# Editing a nanobody against phosphinothricin N-acetyltransferase

The target is bacterial phosphinothricin N-acetyltransferase: MSDAIRLATVNDAAAICHIYNHYVLNTVISFEMEAVSADEMALRIEETLQQFPWLVYEADGRILGYAYASKWKVRKAYQHSVEGSVYLGQDSGGKGLGTLLYKALIAELAKQSVHAVLGGIVLPNPGSVALHEKLGFVKVAHLPQIGKKFDQWLDVGYWQLILQADETLTPSA

The starting nanobody, numbered sequentially along its chain: DVQLQESGGGLVQAGGSLRLSCAASGSLLDESQVGWWRQAPGKEREFVARILLNDIIFLADSVKGRFTISIDSAENTLALQMNRLKPEDTAVYYCFAYRRTRYWGQGTQVTVSS

Predicted starting complex, target first:
């Protein structure tokens, strides 16, 4: 893990909210409709850390971005699949921080029994698409008009990375 | 399609070293995973080592501390340095690469005599 990347604690909730609530209130990137309080964010961080990593990029005492994983779906057959999320502060784009955070998240997930990582992207979003594809994710779904925000119907695409940590393999003929 | 070719296998005494190399027709740095599996006679294929996203390294417990995996970007080759070899390391070693499709080499035999 990079010297600037660490596990989140509940004390990071206010800084994480500051980043997240920009996306909630001003973009279609998050499907959240109302700003999240620091207390609610602290609970989300605590709950996530019981099962999956939540990472922050910290420089000079400031949180510049974060990444975390969450359960894909509740039925037991999905227990090895997660959704990954990466958010950057407004002044932190274009510096490769998304790549560093997502790579660190993937590295932590690959140490667990995680087989598949999914990223959901509200389309169009060329930056997020480029980030996922640079990291080896492959587009696996396009869900037209699956969400609505700011009185717009919005598409979501899904990109998937297979980690293959404990697979028995047979060579091609 | 990515074509993979292993080299560097052979016969070595226990305690010795070998370096396997895997040449690729396309850039190894463009793959999300590259690595090595092995198959001993009468056994299932087993994971040996891999590099995820060009810098995240995993080694099987049975080879930790003895094997090192690396990409030589100038030569566009994947290497497996195998030290302190044991008879239990005797196997056909396969190189693989994966991003959207998994590609395998044809394998190279490593035989470790006691």
């Amino acid at each position: 893990m990079s010297d600037a990347i660490r596990l989140a604690t509940v004390n990071d909730a206010a800084a994480i909210c500051h980043i997240y609530n920009h996306y909630v209130l001003n973009t279609v990137i998050s499907f959240e409709m109302e700003a999240v309080s620091a207390d609610e964010m602290a609970l989300r961080i605590e709950e996530t850390l019981q099962q999956f990593p939540w990472l922050v990029y910290e420089a000079d005492g400031r949180i510049l971005g974060y990444a975390y994983a969450s359960k894909w779906k509740v039925r037991k057959a999905y227990q090895h699949s997660v959704e990954g999320s990466v958010y950057l502060g407004q002044d932190s784009g274009g510096k490769g921080l998304g790549t560093l955070l997502y790579k660190a998240l993937i590295a932590e997930l690959a140490k667990q029994s995680v087989h598949a990582v999914l990223g959901g992207i509200v389309l169009p979003n060329p930056g997020s698409v480029a980030l996922h594809e640079k990291l080896g994710f492959v587009k696996v779904a396009h869900l037209p008009q699956i969400g609505k925000k700011f009185d717009q119907w919005l598409d979501v695409g899904y990109w998937q990375l297979i980690l293959q940590a404990d697979e028995t393999l047979t060579p091609s003929a | 399609d990515v074509q993979l070719q292993e080299s560097g296998g052979g016969l070595v005494q226990a305690g010795g070293s070998l370096r396997l190399s895997c040449a690729a027709s396309g850039s190894l740095l463009d793959e999300s995973q590259v690595g090595w599996w092995r198959q001993a006679p009468g056994k299932e294929r087993e994971f040996v080592a891999r590099i995820l996203l060009n810098d995240i390294i995993f080694l099987a417990d049975s080879v930790k501390g003895r094997f090192t995996i690396s990409i030589d970007s100038a030569e566009n080759t994947l290497a497996l340095q195998m030290n302190r070899l044991k008879p239990e390391d005797t196997a056909v070693y396969y190189c693989f690469a994966y991003r959207r499709t998994r590609y395998w080499g044809q394998g190279t035999q490593v035989t470790v005599s006691s």

All structures and binding changes here are computer predictions, not measurements.

## CDR2, CDR3 and the target's C-terminal loop

What happens when the nanobody takes R50Q, L52V and R102T?

The modelled interface deteriorates. In the starting binder, CDR2's Arg50 hydrogen-bonds to the backbone of target Leu163, while Leu52 only grazes the target. CDR3's Arg102 forms a salt bridge with target Glu167 and rests against Leu169. Shorter replacements may not reach these partners, but the mutant cannot be placed reliably, so its contacts are unknown.

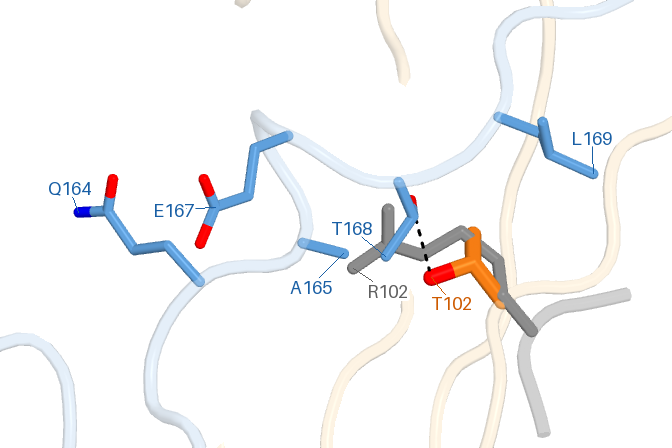
R102T near target Glu167 and Leu169, with the old side chain gray, the new one orange and target residues blue. Throughout, dashed lines are the polar contacts of just the one model drawn; the discussion ignores those that don't recur across predictions.

How does the starting design respond to F58W with R102P?

Its modelled interface worsens, with no dependable binding position. Binder Phe58, in CDR2, lies against Ala110 on a target helix, where tryptophan may be too bulky. Proline cannot make Arg102's salt bridge and restricts the CDR3 backbone. Either edit could be responsible.

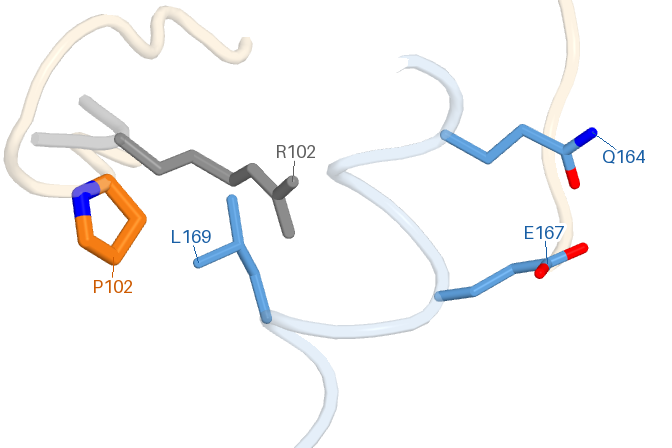
R102P beside target Gln164, Glu167 and Leu169.

And R99G together with R102N?

This mutant also has a poorer modelled interface than the start, and an uncertain placement. Binder Arg99 only brushes target Glu133, Gly136 and Val138, though glycine could loosen CDR3. Asparagine at 102 gives up both the charge and the reach of arginine.

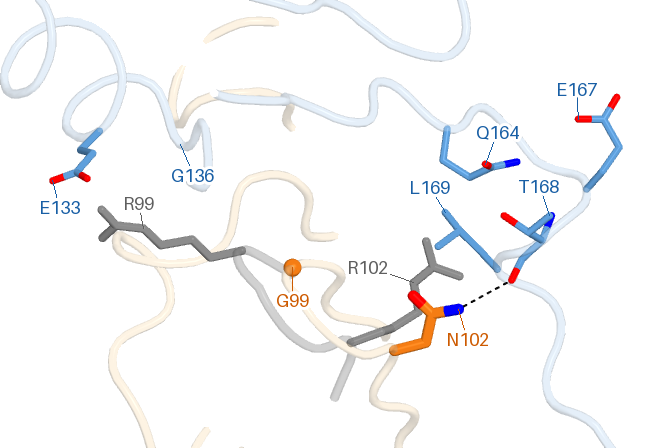
R102N and R99G with target Glu133, Gly136, Glu167 and Leu169.

What do R50I, Y98Q and R99D do?

They degrade the modelled interface, leaving no trustworthy arrangement. Isoleucine cannot supply Arg50's side-chain hydrogen bond, and glutamine replaces the CDR3 ring that leans on target Ile162. Aspartate brings a negative charge near target Glu133, which may be unfavorable.

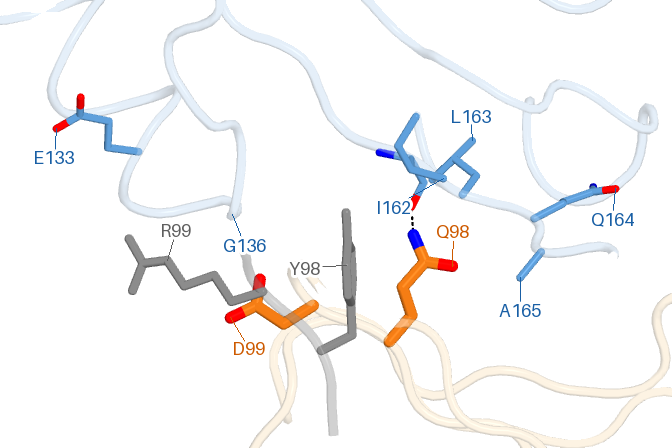
Y98Q and R99D near target Glu133, Gly136 and Ile162.

## The target's helices and neighboring strand

How does a mutant with S32R, L53I and F58Y fare?

The modelled interface deteriorates, and how the proteins meet is unclear. Binder Leu53, in CDR2, nestles against target Lys103, Ile106 and Leu135, with a backbone hydrogen bond to Lys103. Isoleucine branches closer to the backbone and may fit differently. Meanwhile, CDR1's small Ser32, which skims target Gly136 and Leu161, becomes bulky, and the ring at 58 gains a hydroxyl.

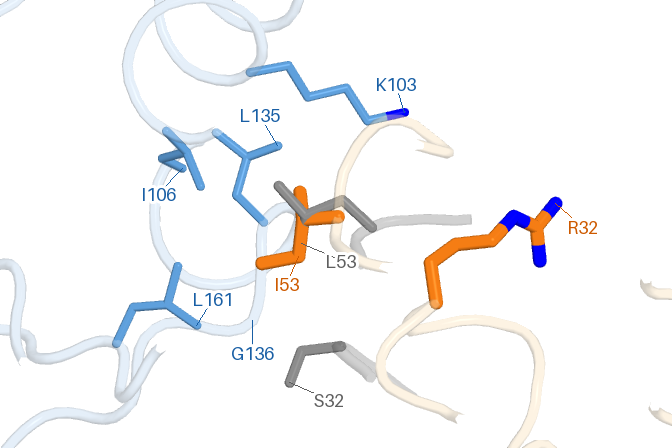
L53I and S32R, laid onto the earlier design's pose, near target Lys103, Ile106, Leu135 and Leu161.

What comes of pairing R50W with Y98L?

A poorer modelled interface results, again without a reliable placement. Tryptophan swaps binder Arg50's flexible hydrogen-bond donor for a rigid ring, perhaps unable to reach the backbone of target Leu163. Leucine offers target Ile162 less surface than tyrosine did.

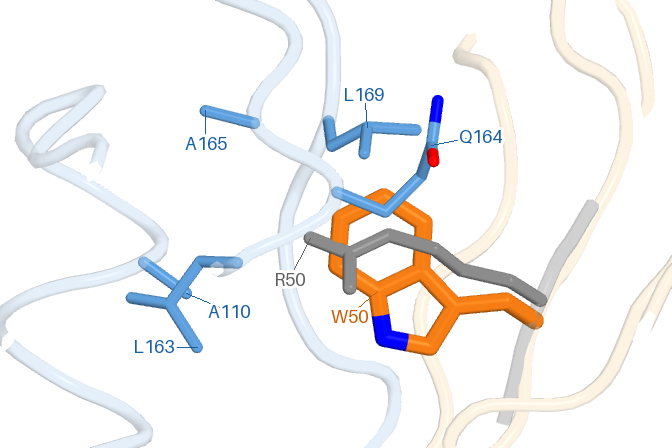
R50W near target Ala110, Leu163 and Gln164.

What about L53Q and F58L?

The modelled interface loses ground, so the start remains the best design so far. No convincing complex emerges. Glutamine would put a polar group against the target's greasy Ile106 and Leu135, and leucine removes the flat ring covering Ala110. Both are plausible costs.

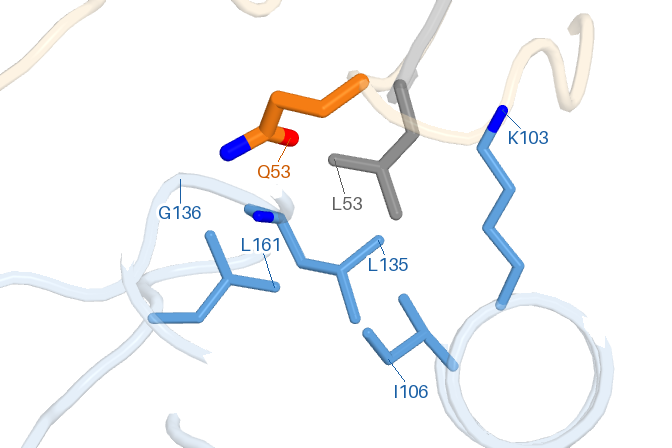
L53Q, laid onto the earlier design's pose, beside target Lys103, Ile106 and Leu135.

## The target's strands and adjoining loop

Where do Q33L, Y98R and R102L lead?

The modelled interface improves greatly, and all three edits are carried forward. In the binder's CDR1, Gln33 hydrogen-bonded to the backbone of target Ile162 and Leu163; Leu33 instead lies along Leu163, Gln164 and Ala165. Binder Arg98 keeps tyrosine's contact with Ile162, adding a hydrogen bond to the Gln164 backbone and a salt bridge with Glu167. Leu102 gives up its predecessor's salt bridge but touches Glu167 and Leu169.

Elsewhere in the binder, framework Trp37 now touches target Ala165 and bonds to its backbone, and Arg50 gains a hydrogen bond to Gln164. The target loop appears more fully held, though no single edit can take the credit.

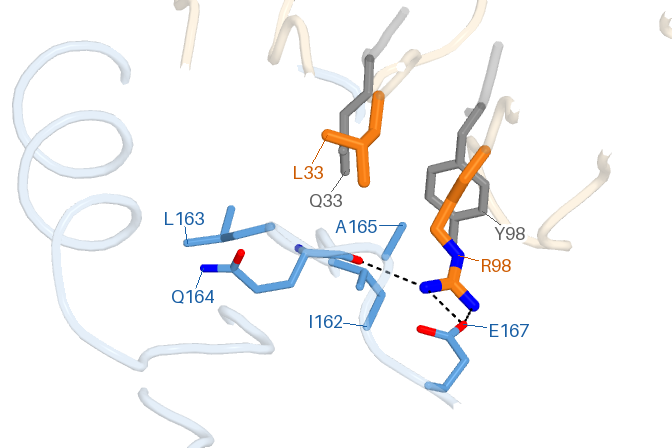
Q33L and Y98R along target Ile162, Leu163, Gln164, Ala165 and Glu167.

What follows from adding N54L and R100L?

The modelled interface improves, making this mutant the best design so far. In CDR3, Arg100 touched target Val138 and bonded to the backbone of Lys139. Leu100 drops that bond but spreads across Val138, Gln160 and Ile162, a largely hydrophobic strand surface that plausibly suits it. CDR2 position 54 has no lasting contact either way. The gain comes despite losses elsewhere, including binder Arg99's bond to the backbone of target Glu133.

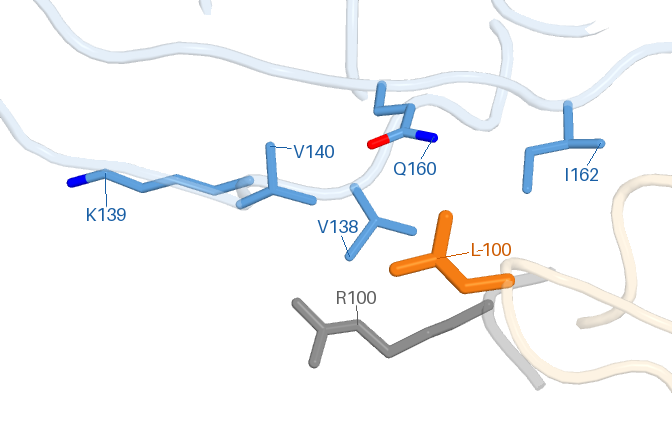
R100L over target Val138, Gln160 and Ile162.

## CDR1, CDR2 and the helical surface

Do E31M and I56L make a difference?

Yes, the modelled interface gets better, and both edits stay. CDR1 position 31 makes no persistent contact before or after, and CDR2's Leu56 meets target Lys103 and Ala107 just as isoleucine did. Binder Leu52 now settles against target Ile106, suggesting a snugger fit, but the contacts explain little of the gain.

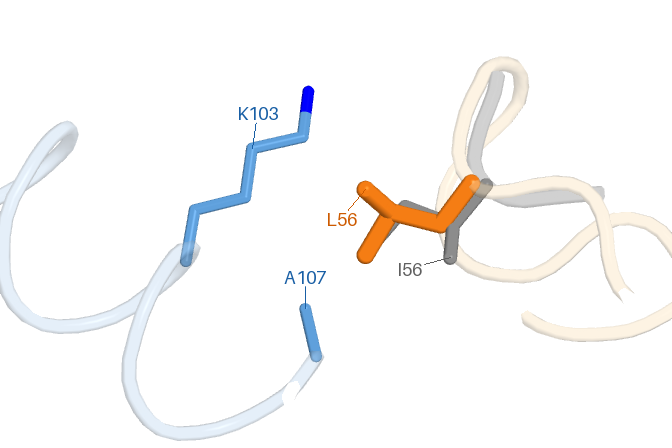
I56L against target Lys103 and Ala107.

What is the effect of L53I with F96W?

The modelled interface deteriorates sharply against the best design so far. Binder Ile53 keeps target Lys103, Leu135 and Leu161 but loses Ile106, so shape may matter as well as hydrophobicity. In CDR3, Trp96 touches target Ala165 as phenylalanine did, while binder Leu102 loses that contact, perhaps crowded by the larger ring.

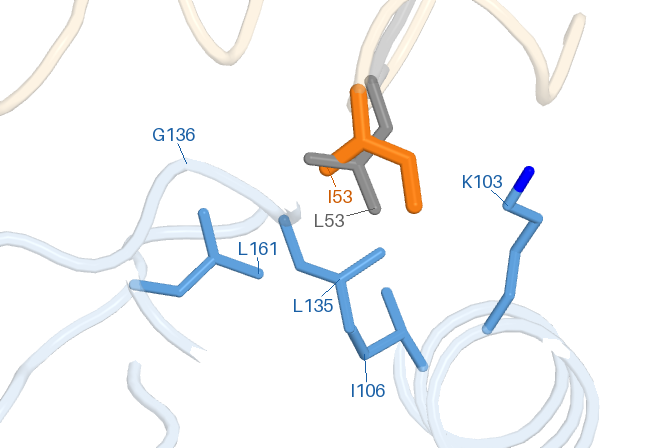
L53I among target Lys103, Ile106, Leu135 and Leu161.

How do S32Q, L53Y and R98L work out?

They leave the modelled interface far worse. Binder Gln32 gains hydrogen bonds to the backbone of target Gly136 and Gln160, but Tyr53 abandons Lys103, Ile106 and Leu161 to lie by Lys134, Leu135 and Gly136. Leu98 retains target Ile162 without the Gln164 backbone bond. Binder Trp37 and Arg50 also lose their bonds to Ala165 and Gln164, respectively. These losses apparently outweigh the new bonds.

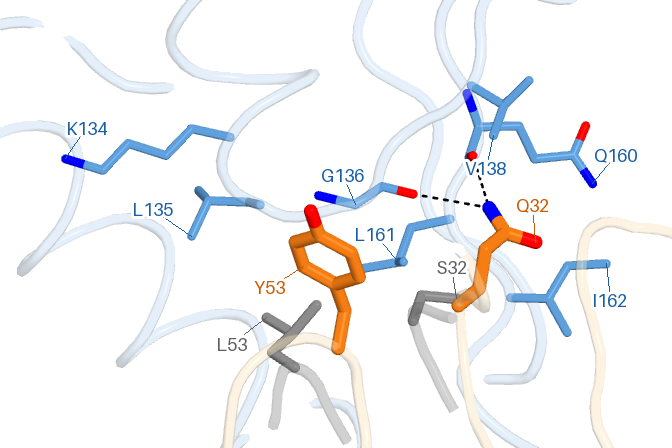
L53Y and S32Q near target Lys134, Leu135, Gly136 and Gln160.

## Around target Ile162 and Gln164

What if the nanobody takes L56I and R98W?

A large deterioration in the modelled interface follows. Binder Ile56, the original residue, keeps the same helix partners. Trp98 touches target Ile162 but makes no bond to the Gln164 backbone. Binder Arg50 also loses its Gln164 bond, and Leu100 slips off Gln160 and Ile162. The changed contacts point toward position 98 as the likelier cause.

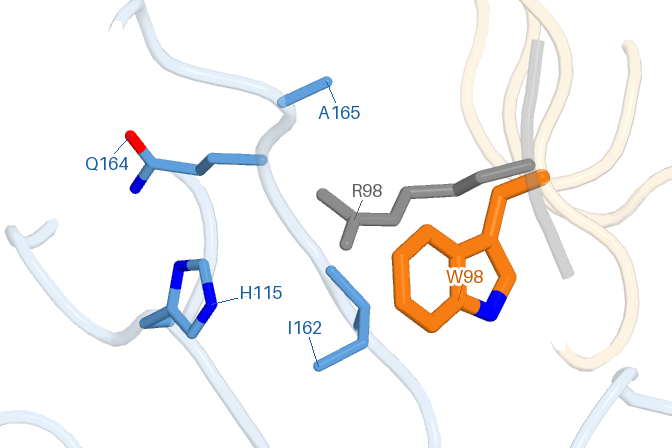
R98W near target His115, Ile162 and Gln164.

And a mutant carrying L54S, R98Y and L100R?

Its modelled interface is much poorer. Binder position 54 still makes no regular contact, while the other edits restore starting residues. Tyr98 touches target Ile162 and Leu169 without bonding to Gln164, and Arg100 keeps only Val138. Binder Trp37 and Arg50 lose hydrogen bonds too, consistent with Arg98 helping to organize the grip on the target loop.

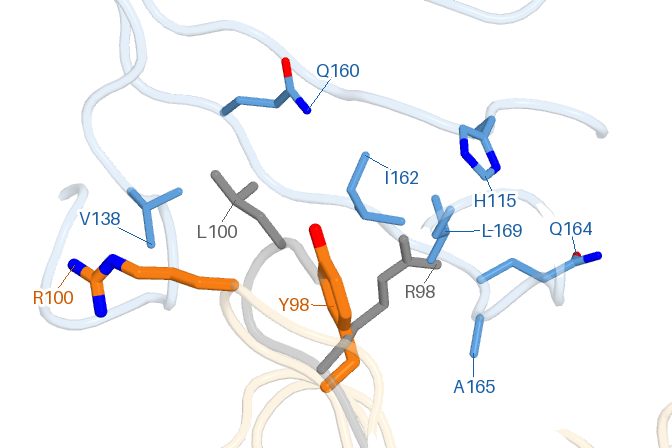
R98Y and L100R near target Val138, Gln160, Ile162 and Gln164.

What becomes of the complex with R50V, L53W and L56Y?

The modelled interface deteriorates severely, with no credible placement. In the best design so far, binder Arg50 bonds to target Gln164 and the backbone of Ala110 and Leu163, linking helix and loop. Valine's side chain cannot do this, and large rings at 53 and 56 may crowd the target's helices.

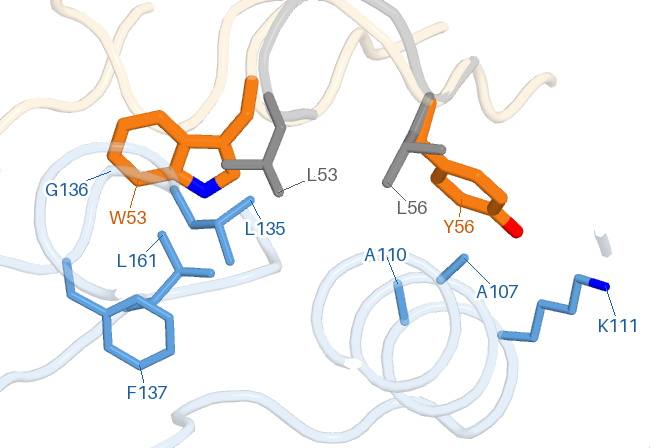
L53W and L56Y, laid onto the earlier design's pose, near target Ala107, Ala110, Leu135 and Leu161.

What do L33F, R50Y and D55E bring?

They bring a steep decline in the modelled interface, and the binder's position becomes uncertain. Phenylalanine may be too large for Leu33's place along the target loop, and tyrosine is unlikely to reproduce Arg50's bonds. In CDR2, Asp55 forms a salt bridge with target Lys103; glutamate keeps the charge but changes the reach.

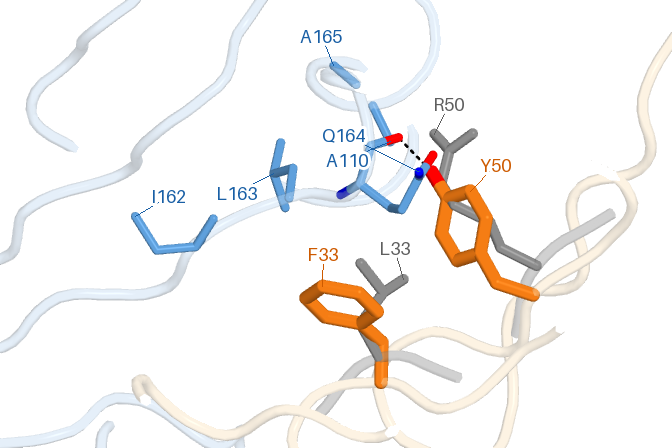
L33F and R50Y near target Ala110, Leu163, Gln164 and Ala165.

## What this target wants from a binder

The best design overall carries E31M, Q33L, N54L, I56L, Y98R, R100L and R102L, and its confidently modelled interface is far better than the start's: DVQLQESGGGLVQAGGSLRLSCAASGSLLDMSLVGWWRQAPGKEREFVARILLLDLIFLADSVKGRFTISIDSAENTLALQMNRLKPEDTAVYYCFARRLTLYWGQGTQVTVSS

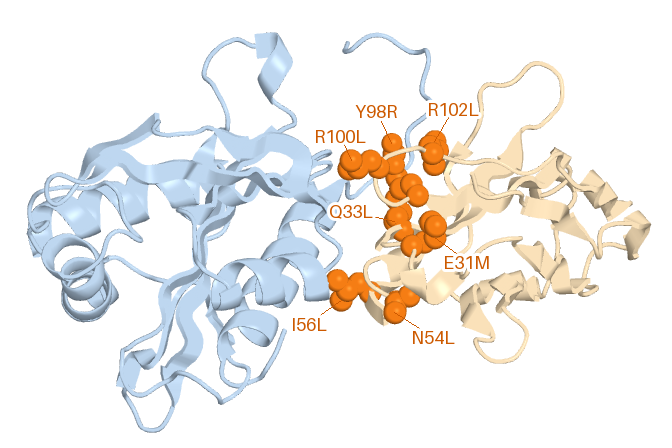
The final complex, with the target pale blue, the binder pale orange and side chains that differ from the start as orange spheres.

Along the target's Leu163–Glu167 loop, the predictions favor long hydrogen-bond donors, binder Arg50 and Arg98, supported by Leu33, Trp37, Phe96 and Leu102. Over the target's Val138, Gln160 and Ile162, they favor hydrophobic Leu100. Against the helices, they favor binder leucines at 52, 53 and 56, Phe58 over target Ala110, and acidic Asp55 opposite Lys103.

The predictions argue against replacing binder Arg50, Leu53, Phe58 or Arg98, especially with larger rings, and against threonine, asparagine or proline at 102. Every mutant combines edits, so these preferences are inferences from recurring patterns and contacts.